# Mutations in a minibinder against a pyridoxamine 5'-phosphate oxidase family protein

The target is a pyridoxamine 5'-phosphate oxidase family protein from Actinomycetota. Its site comprises a short helix and neighboring loops and strands, and the binder is a helical protein of 94 residues.

Target: MGTRVGPIRTLGVNMKLVDSHSGVEVIERSECLALLQSRFVGRLAVVEGGQPQIYPVNYAMDGDHVIFRTGEGTKFAVSSRGGAVSFEIDDVDLHTRTAWSVVVSGWARVIDDLIRIERLVAVELEPWSAPSHDHWVAINPERITGRRVAPGTRRAAS

Starting binder: MSSKEENIDRIIELLEKFIEKLQNPPPDADYYYLVRLLNRGEFVKKLLKEEIEKNGPSEKGEEVLERFEEVKEKVEEQLEEMKEEFEEEKEERR

Co-folded model of the target and the binder:
């Protein structure tokens, strides 16, 4: 009998949501999606010619897809051909000494059906000013991961 | 407190931040800023409703949902007035 190992879903909850050894909390998907709504700019990571590149982009969410415009010319044309990309947002709160980040990993493609996106996302990304030649790109998420850190009890201690 | 309760509490906190920004926008907030903020708050509201349905009632969750609807109604009235003023200005420039 072959040992085919499927996903482990005993309770529908990932039992590794909190990593107690490092003090890093794993953020659940629903909060990751809520955090993605809380920012207007993120970092798009792509590989071009074997080199990683990072570009700040204005973005919006359509469900769990990250939507942005490629108004920067040809650099984003590579990602619009379905290339693998990552997208990141974060925040640091110096008062509470907490930080969080959300990373979306997936692949990018140009979207042609913009009816829903144009009514909602275009207003958000380009309210009333009209660049005439841009392409809209969606990141299809394969994975959304979130992490939170807070002041440890690392013991400054003793 | 379970990690599910912490997750709901975090989403509530985020929706409260949207409420605060909608009630106290920056002085230079314009029509587009308010529309974007309202739309994003709507998505966070939807996510909170889904979490409550999955994980059971949350009194704090229901309270913040109600507060958001009250603020949304006020902002939508403000947005309609701002839009009418914009259209009137365009007609006068003819």
């Amino acid at each position: 009998m072959g040992t085919r190992v499927g996903p482990i879903r005993t309770l529908g909850v990932n039992m590794k949501l909190v990593d107690s050894h490092s003090g890093v909390e794993v953020i659940e998907r629903s909060e990751c999606l809520a955090l993605l709504q809380s920012r207007f700019v993120g970092r798009l990571a792509v590989v071009e010619g074997g080199q990683p590149q990072i570009y700040p982009v204005n973005y919006a969410m359509d469900g769990d897809h990250v939507i942005f415009r490629t108004g920067e010319g040809t650099k984003f044309a590579v990602s619009s051909r379905g290339g693998a990309v990552s997208f990141e947002i974060d925040d640091v709160d110096l008062h509470t000494r907490t930080a969080w980040s959300v990373v979306v990993s997936g692949w990018a493609r140009v979207i042609d059906d913009l009816i829903r996106i144009e009514r909602l996302v275009a207003v958000e990304l380009e309210p009333w000013s009209a660049p005439s030649h841009d392409h809209w790109v969606a990141i299809n998420p394969e994975r959304i991961t979130g992490r939170r850190v807070a002041p440890g009890t690392r013991r400054a201690a003793s | 407190m379970s990690s599910k309760e912490e997750n709901i509490d975090r989403i509530i906190e985020l929706l409260e931040k949207f409420i605060e920004k909608l009630q106290n926008p920056p002085p230079d907030a314009d029509y587009y800023y308010l529309v974007r903020l309202l739309n994003r708050g709507e998505f966070v509201k939807k996510l909170l409703k889904e979490e409550i349905e999955k994980n059971g009632p949350s009194e704090k969750g229901e309270e913040v949902l109600e507060r958001f609807e009250e603020v949304k109604e006020k902002v939508e009235e403000q947005l309609e007035e701002m839009k009418e003023e914009f259209e009137e200005e365009k007609e006068e420039r003819r």

The binder's first two helices face target residues S30 to S38 and the stretch around E124. All structures and binding outcomes here are computed, and none is measured. Each design is compared with the reference, the best design up to that point.

## R10H + R40Q

This pair is predicted to bind more weakly than the starting design. In the reference, R10 packs against target E31 and R148. Binder R40 hydrogen-bonds to the backbone of target Q37, R39 and Y59 and forms a salt bridge with E124. The variant has no reliable pose. Glutamine lacks arginine's charge and reach, but either mutation could be responsible.

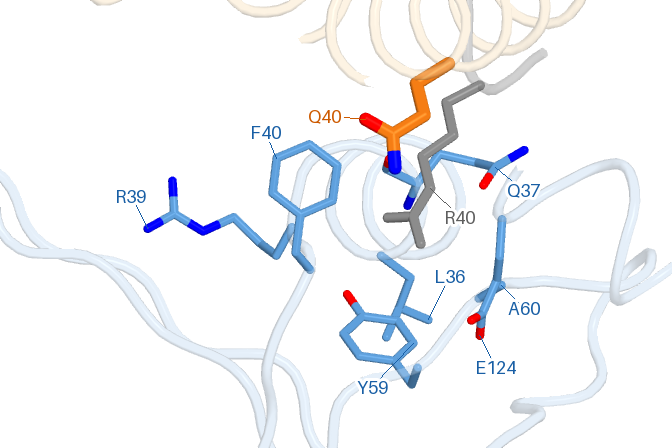
R40Q near target Q37, R39, Y59 and E124, with the old side chain gray, the new one orange and target residues blue. Here and below, any dashes link polar atoms that lie close in one sampled model; the text goes by what most predictions agree on, which may be fewer bonds.

## Y32G + R36D

Y32G + R36D is far less likely to bind, by the model. The original Y32 rests on target P127, and R36 on target F40 and E124. Glycine removes the ring, while aspartate brings a negative charge toward E124. Both could contribute to the lack of a dependable pose.

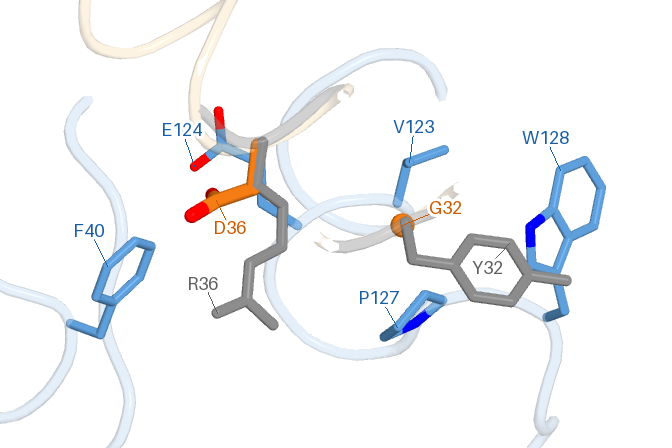
Y32G + R36D overlaid on the reference pose, near target F40, E124 and P127.

## K21Y + K54Q

These mutations are predicted to improve binding, and both are carried forward. Neither position touches the target consistently, before or after. The pose shifts, but direct contacts do not explain the gain.

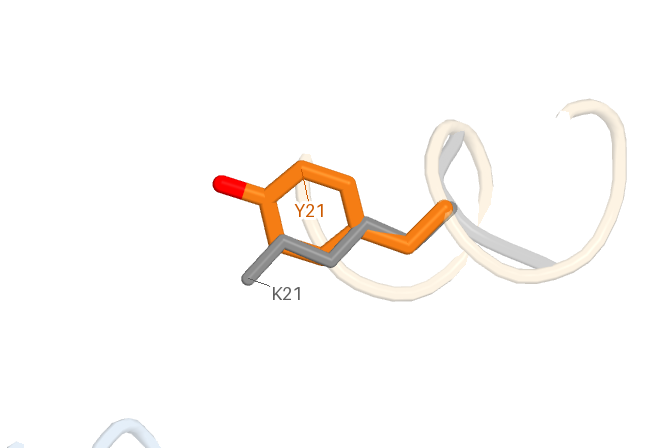
K21Y, with no target residue close enough to be drawn.

## R40N

R40N is computed to be strongly unfavorable. The binder's backbone hydrogen bonds and salt bridge at this position give way to an uncertain pose. Asparagine is probably too short to reach the same target carbonyls, and it has no charge to pair with target E124.

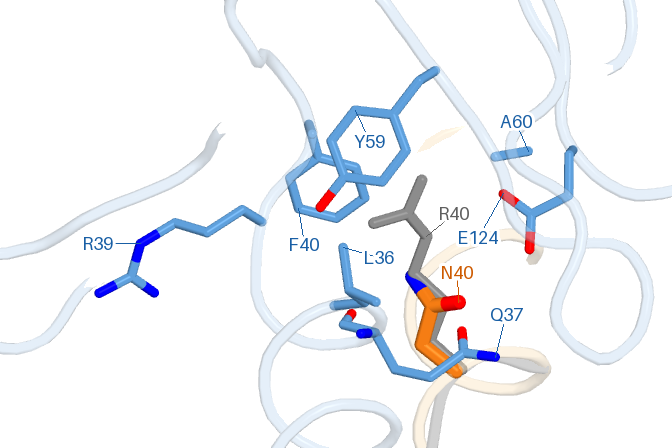
R40N overlaid on the reference pose, near target Q37, R39, Y59 and E124.

## L14Y + Y32L

This design is predicted to impair binding. L14 packs on target A34 and L35, whereas Y14 keeps L35, loses A34 and hydrogen-bonds to target E31 and R148. Binder L32 loses tyrosine's contact with target P127, and the pose shifts. The new polar bonds apparently do not compensate for the lost packing.

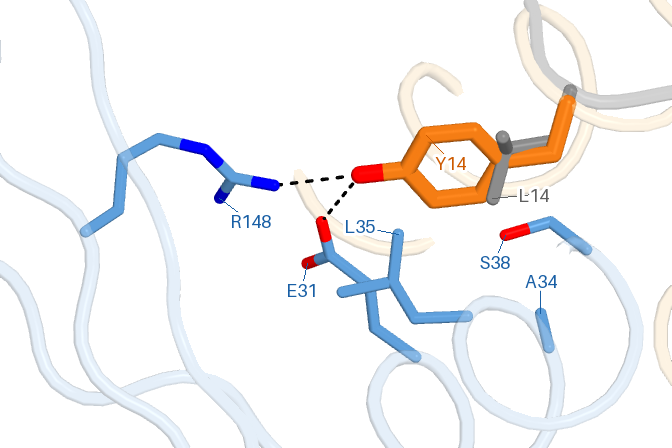
L14Y near target E31, A34, L35 and R148.

## I11T

I11T is predicted to bind much more weakly. In the reference, I11 packs against target S30; with threonine, the model cannot place the binder reliably. The smaller, more polar side chain may cover this end of the target helix poorly.

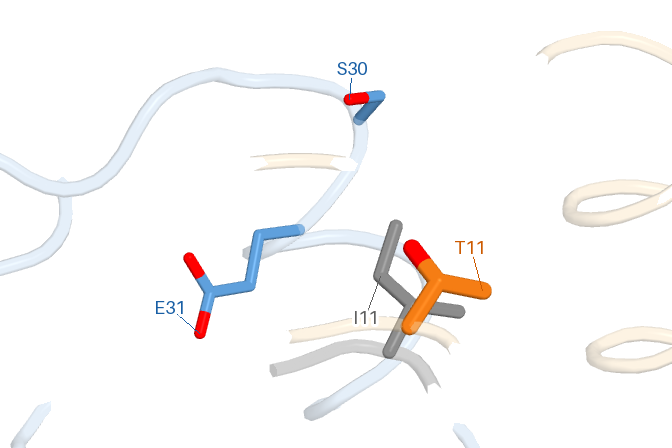
I11T near target S30 and E31.

## L47I

L47I is predicted to bind far more tightly and becomes the reference. Leucine packs on target L33 and A34, and isoleucine keeps both while adding S30. The two side chains are equal in size, so branching nearer the backbone probably gives a closer fit to the target helix.

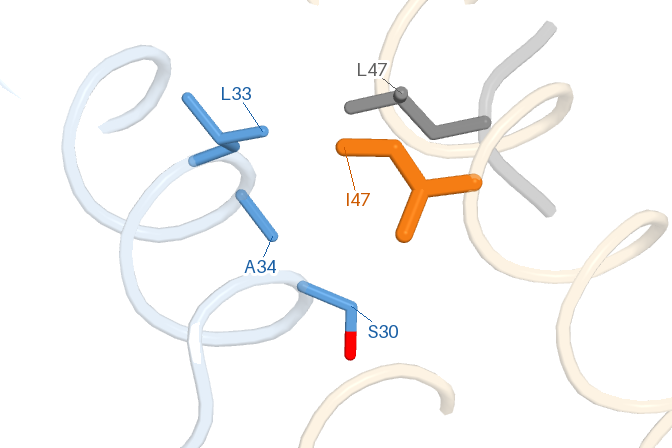
L47I near target S30, L33 and A34.

## N39S

N39S leaves predicted binding about the same and is not retained. Binder N39 has no persistent contact in this reference, and serine only grazes target V123 and E124, consistent with a peripheral position.

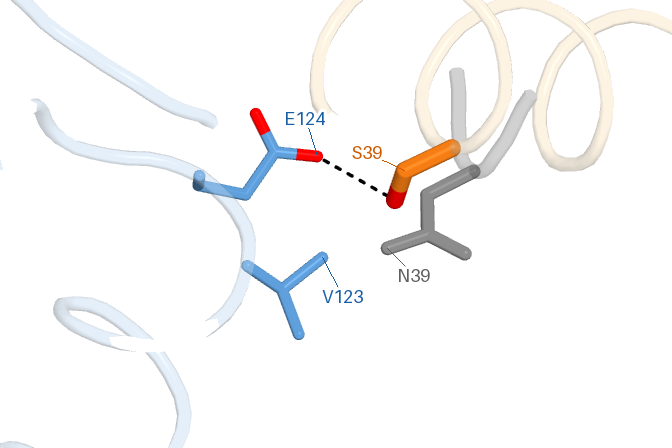
N39S near target V123 and E124.

## R10N + Q78R

By the model, this pair is less likely to bind. N10 keeps the packing on target E31 and adds a hydrogen bond to it. It loses arginine's contact with target R148, along with the like-charge proximity. Position 78, on the third helix, stays clear of the target. Arginine's length may matter more than the repulsion, although Q78R could act indirectly.

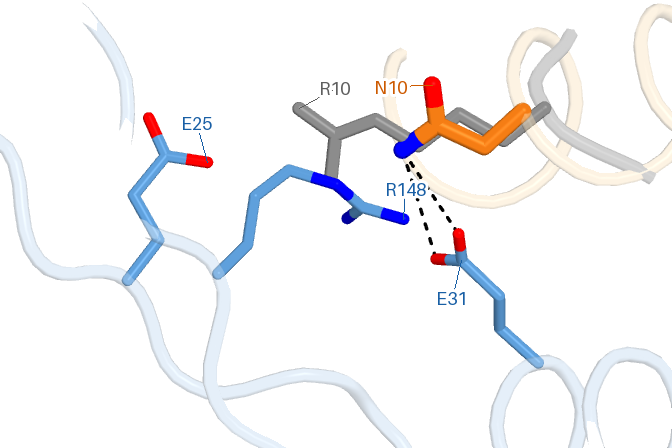
R10N near target E25, E31 and R148.

## E6R + R40N

The combination is computed to be highly unfavorable. Binder E6 lies near target E25, so arginine could in principle replace repulsion with attraction. However, R40 and its bonds to the target backbone are removed too, and no convincing pose emerges. R40N alone was similarly damaging, so the effect of E6R remains unknown.

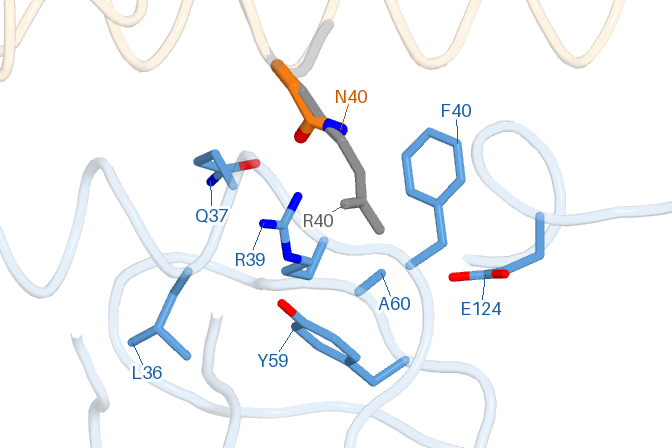
R40N overlaid on the reference pose, near target Q37, R39, F40 and Y59.

## P27D + R40N

P27D + R40N is predicted to impair binding severely. P27 sits in a binder loop without stable target contacts, and the variant's placement is uncertain. Losing the R40 hydrogen bonds is probably sufficient explanation.

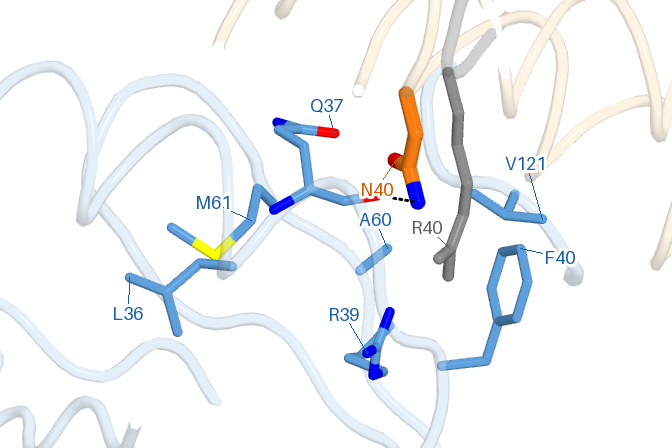
R40N near target L36, Q37, R39 and F40.

## N7T + V44I

This design is predicted to bind more tightly, and both mutations join the reference. T7 still packs on target E28 but gives up asparagine's hydrogen bonds to E28 and S30. I44 retains valine's contact with target Q37 and loses A34. Elsewhere, binder I11 gains target A34 and binder F18 loses target Q37. Repacking may underlie the gain, which cannot be assigned to either mutation.

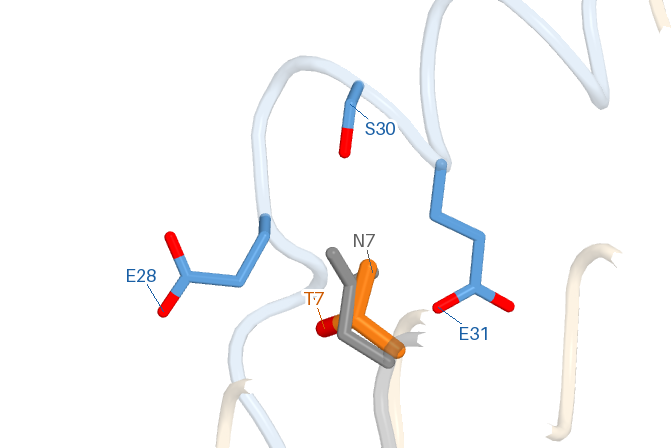
N7T near target E28, S30 and E31.

## R40N

On the updated reference, R40N is again much less likely to bind, by the model. Arginine here bonds to the target backbone and E124, while the asparagine variant has no trustworthy pose. The accumulated mutations apparently cannot substitute for these interactions.

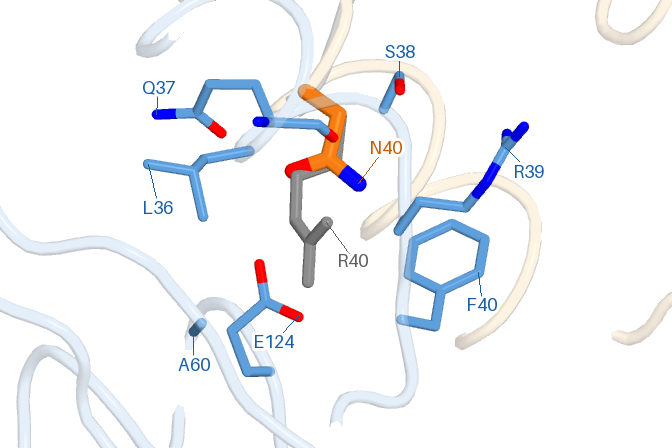
R40N overlaid on the reference pose, near target Q37, R39, F40 and E124.

## K4E

K4E is computed to be roughly neutral and is not kept. Lysine only brushes target E28, and glutamate makes no lasting contact, which may explain why reversing the charge matters little.

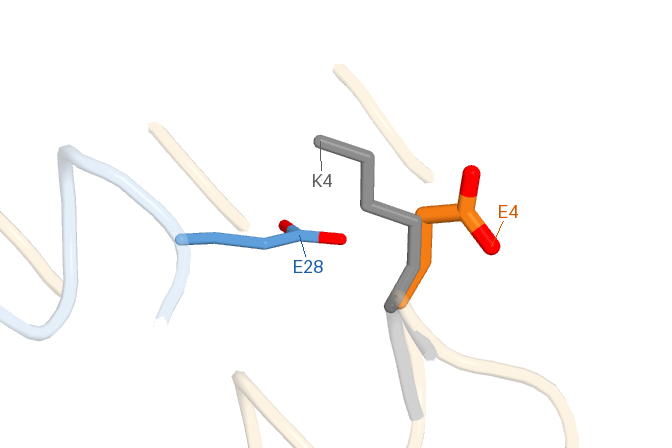
K4E near target E28.

## R40F + E51D

These mutations are predicted to weaken binding greatly, and the pose is unresolved. Phenylalanine offers bulk but cannot reproduce the hydrogen bonds or salt bridge of R40. Binder E51 hydrogen-bonds to target S30, which the shorter aspartate may not reach. Their separate effects are unknown.

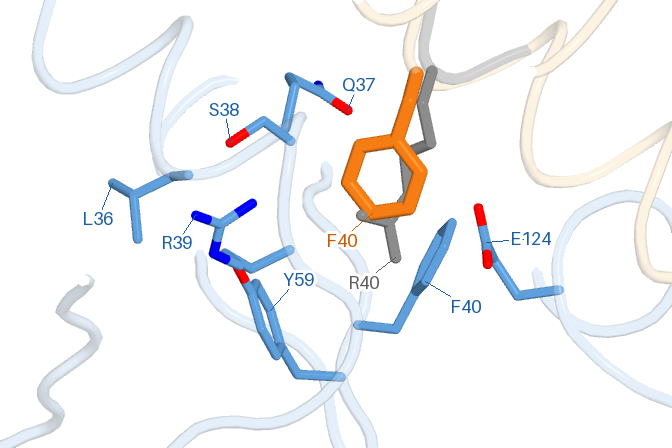
R40F overlaid on the reference pose, near target Q37, R39, Y59 and E124.

## Final design

The best design carries N7T + K21Y + V44I + L47I + K54Q. It is predicted to bind far more tightly than the starting design, with a confidently modelled interface.

Final binder: MSSKEETIDRIIELLEKFIEYLQNPPPDADYYYLVRLLNRGEFIKKILKEEIEQNGPSEKGEEVLERFEEVKEKVEEQLEEMKEEFEEEKEERR

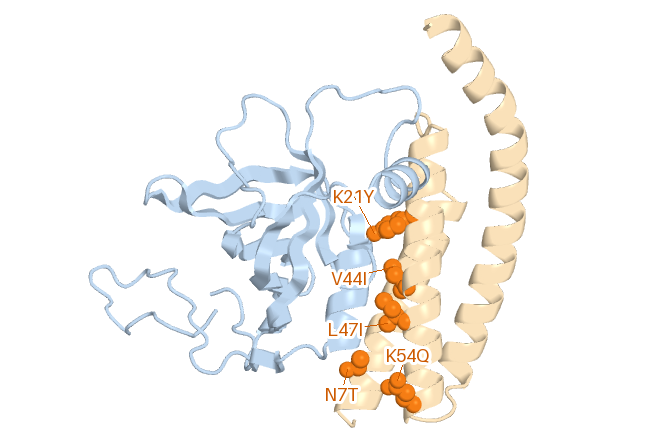
The final complex, with the target pale blue, the binder pale orange and the mutated side chains as orange spheres.

## What the target wants from a binder

The predictions favor arginine at binder position 40, long enough to bond to the backbone of target Q37, R39 and Y59 and pair with E124. Every design replacing it fares worse. They also favor isoleucine at binder positions 11 and 47, covering target S30 to A34, where small changes have large computed effects.

Support for other positions comes only from paired mutations. It favors keeping binder L14 on target A34 and L35, Y32 on the loop around target P127, R36 by target E124, R10 by target E25 and E31, and E51 on target S30. Binder T7 with I44, and Y21 with Q54, are favorable as pairs, while positions 4 and 39 tolerate the substitutions tried.

The predictions argue against a short or uncharged side chain at position 40, a small polar one at position 11, and trading packing for extra hydrogen bonds.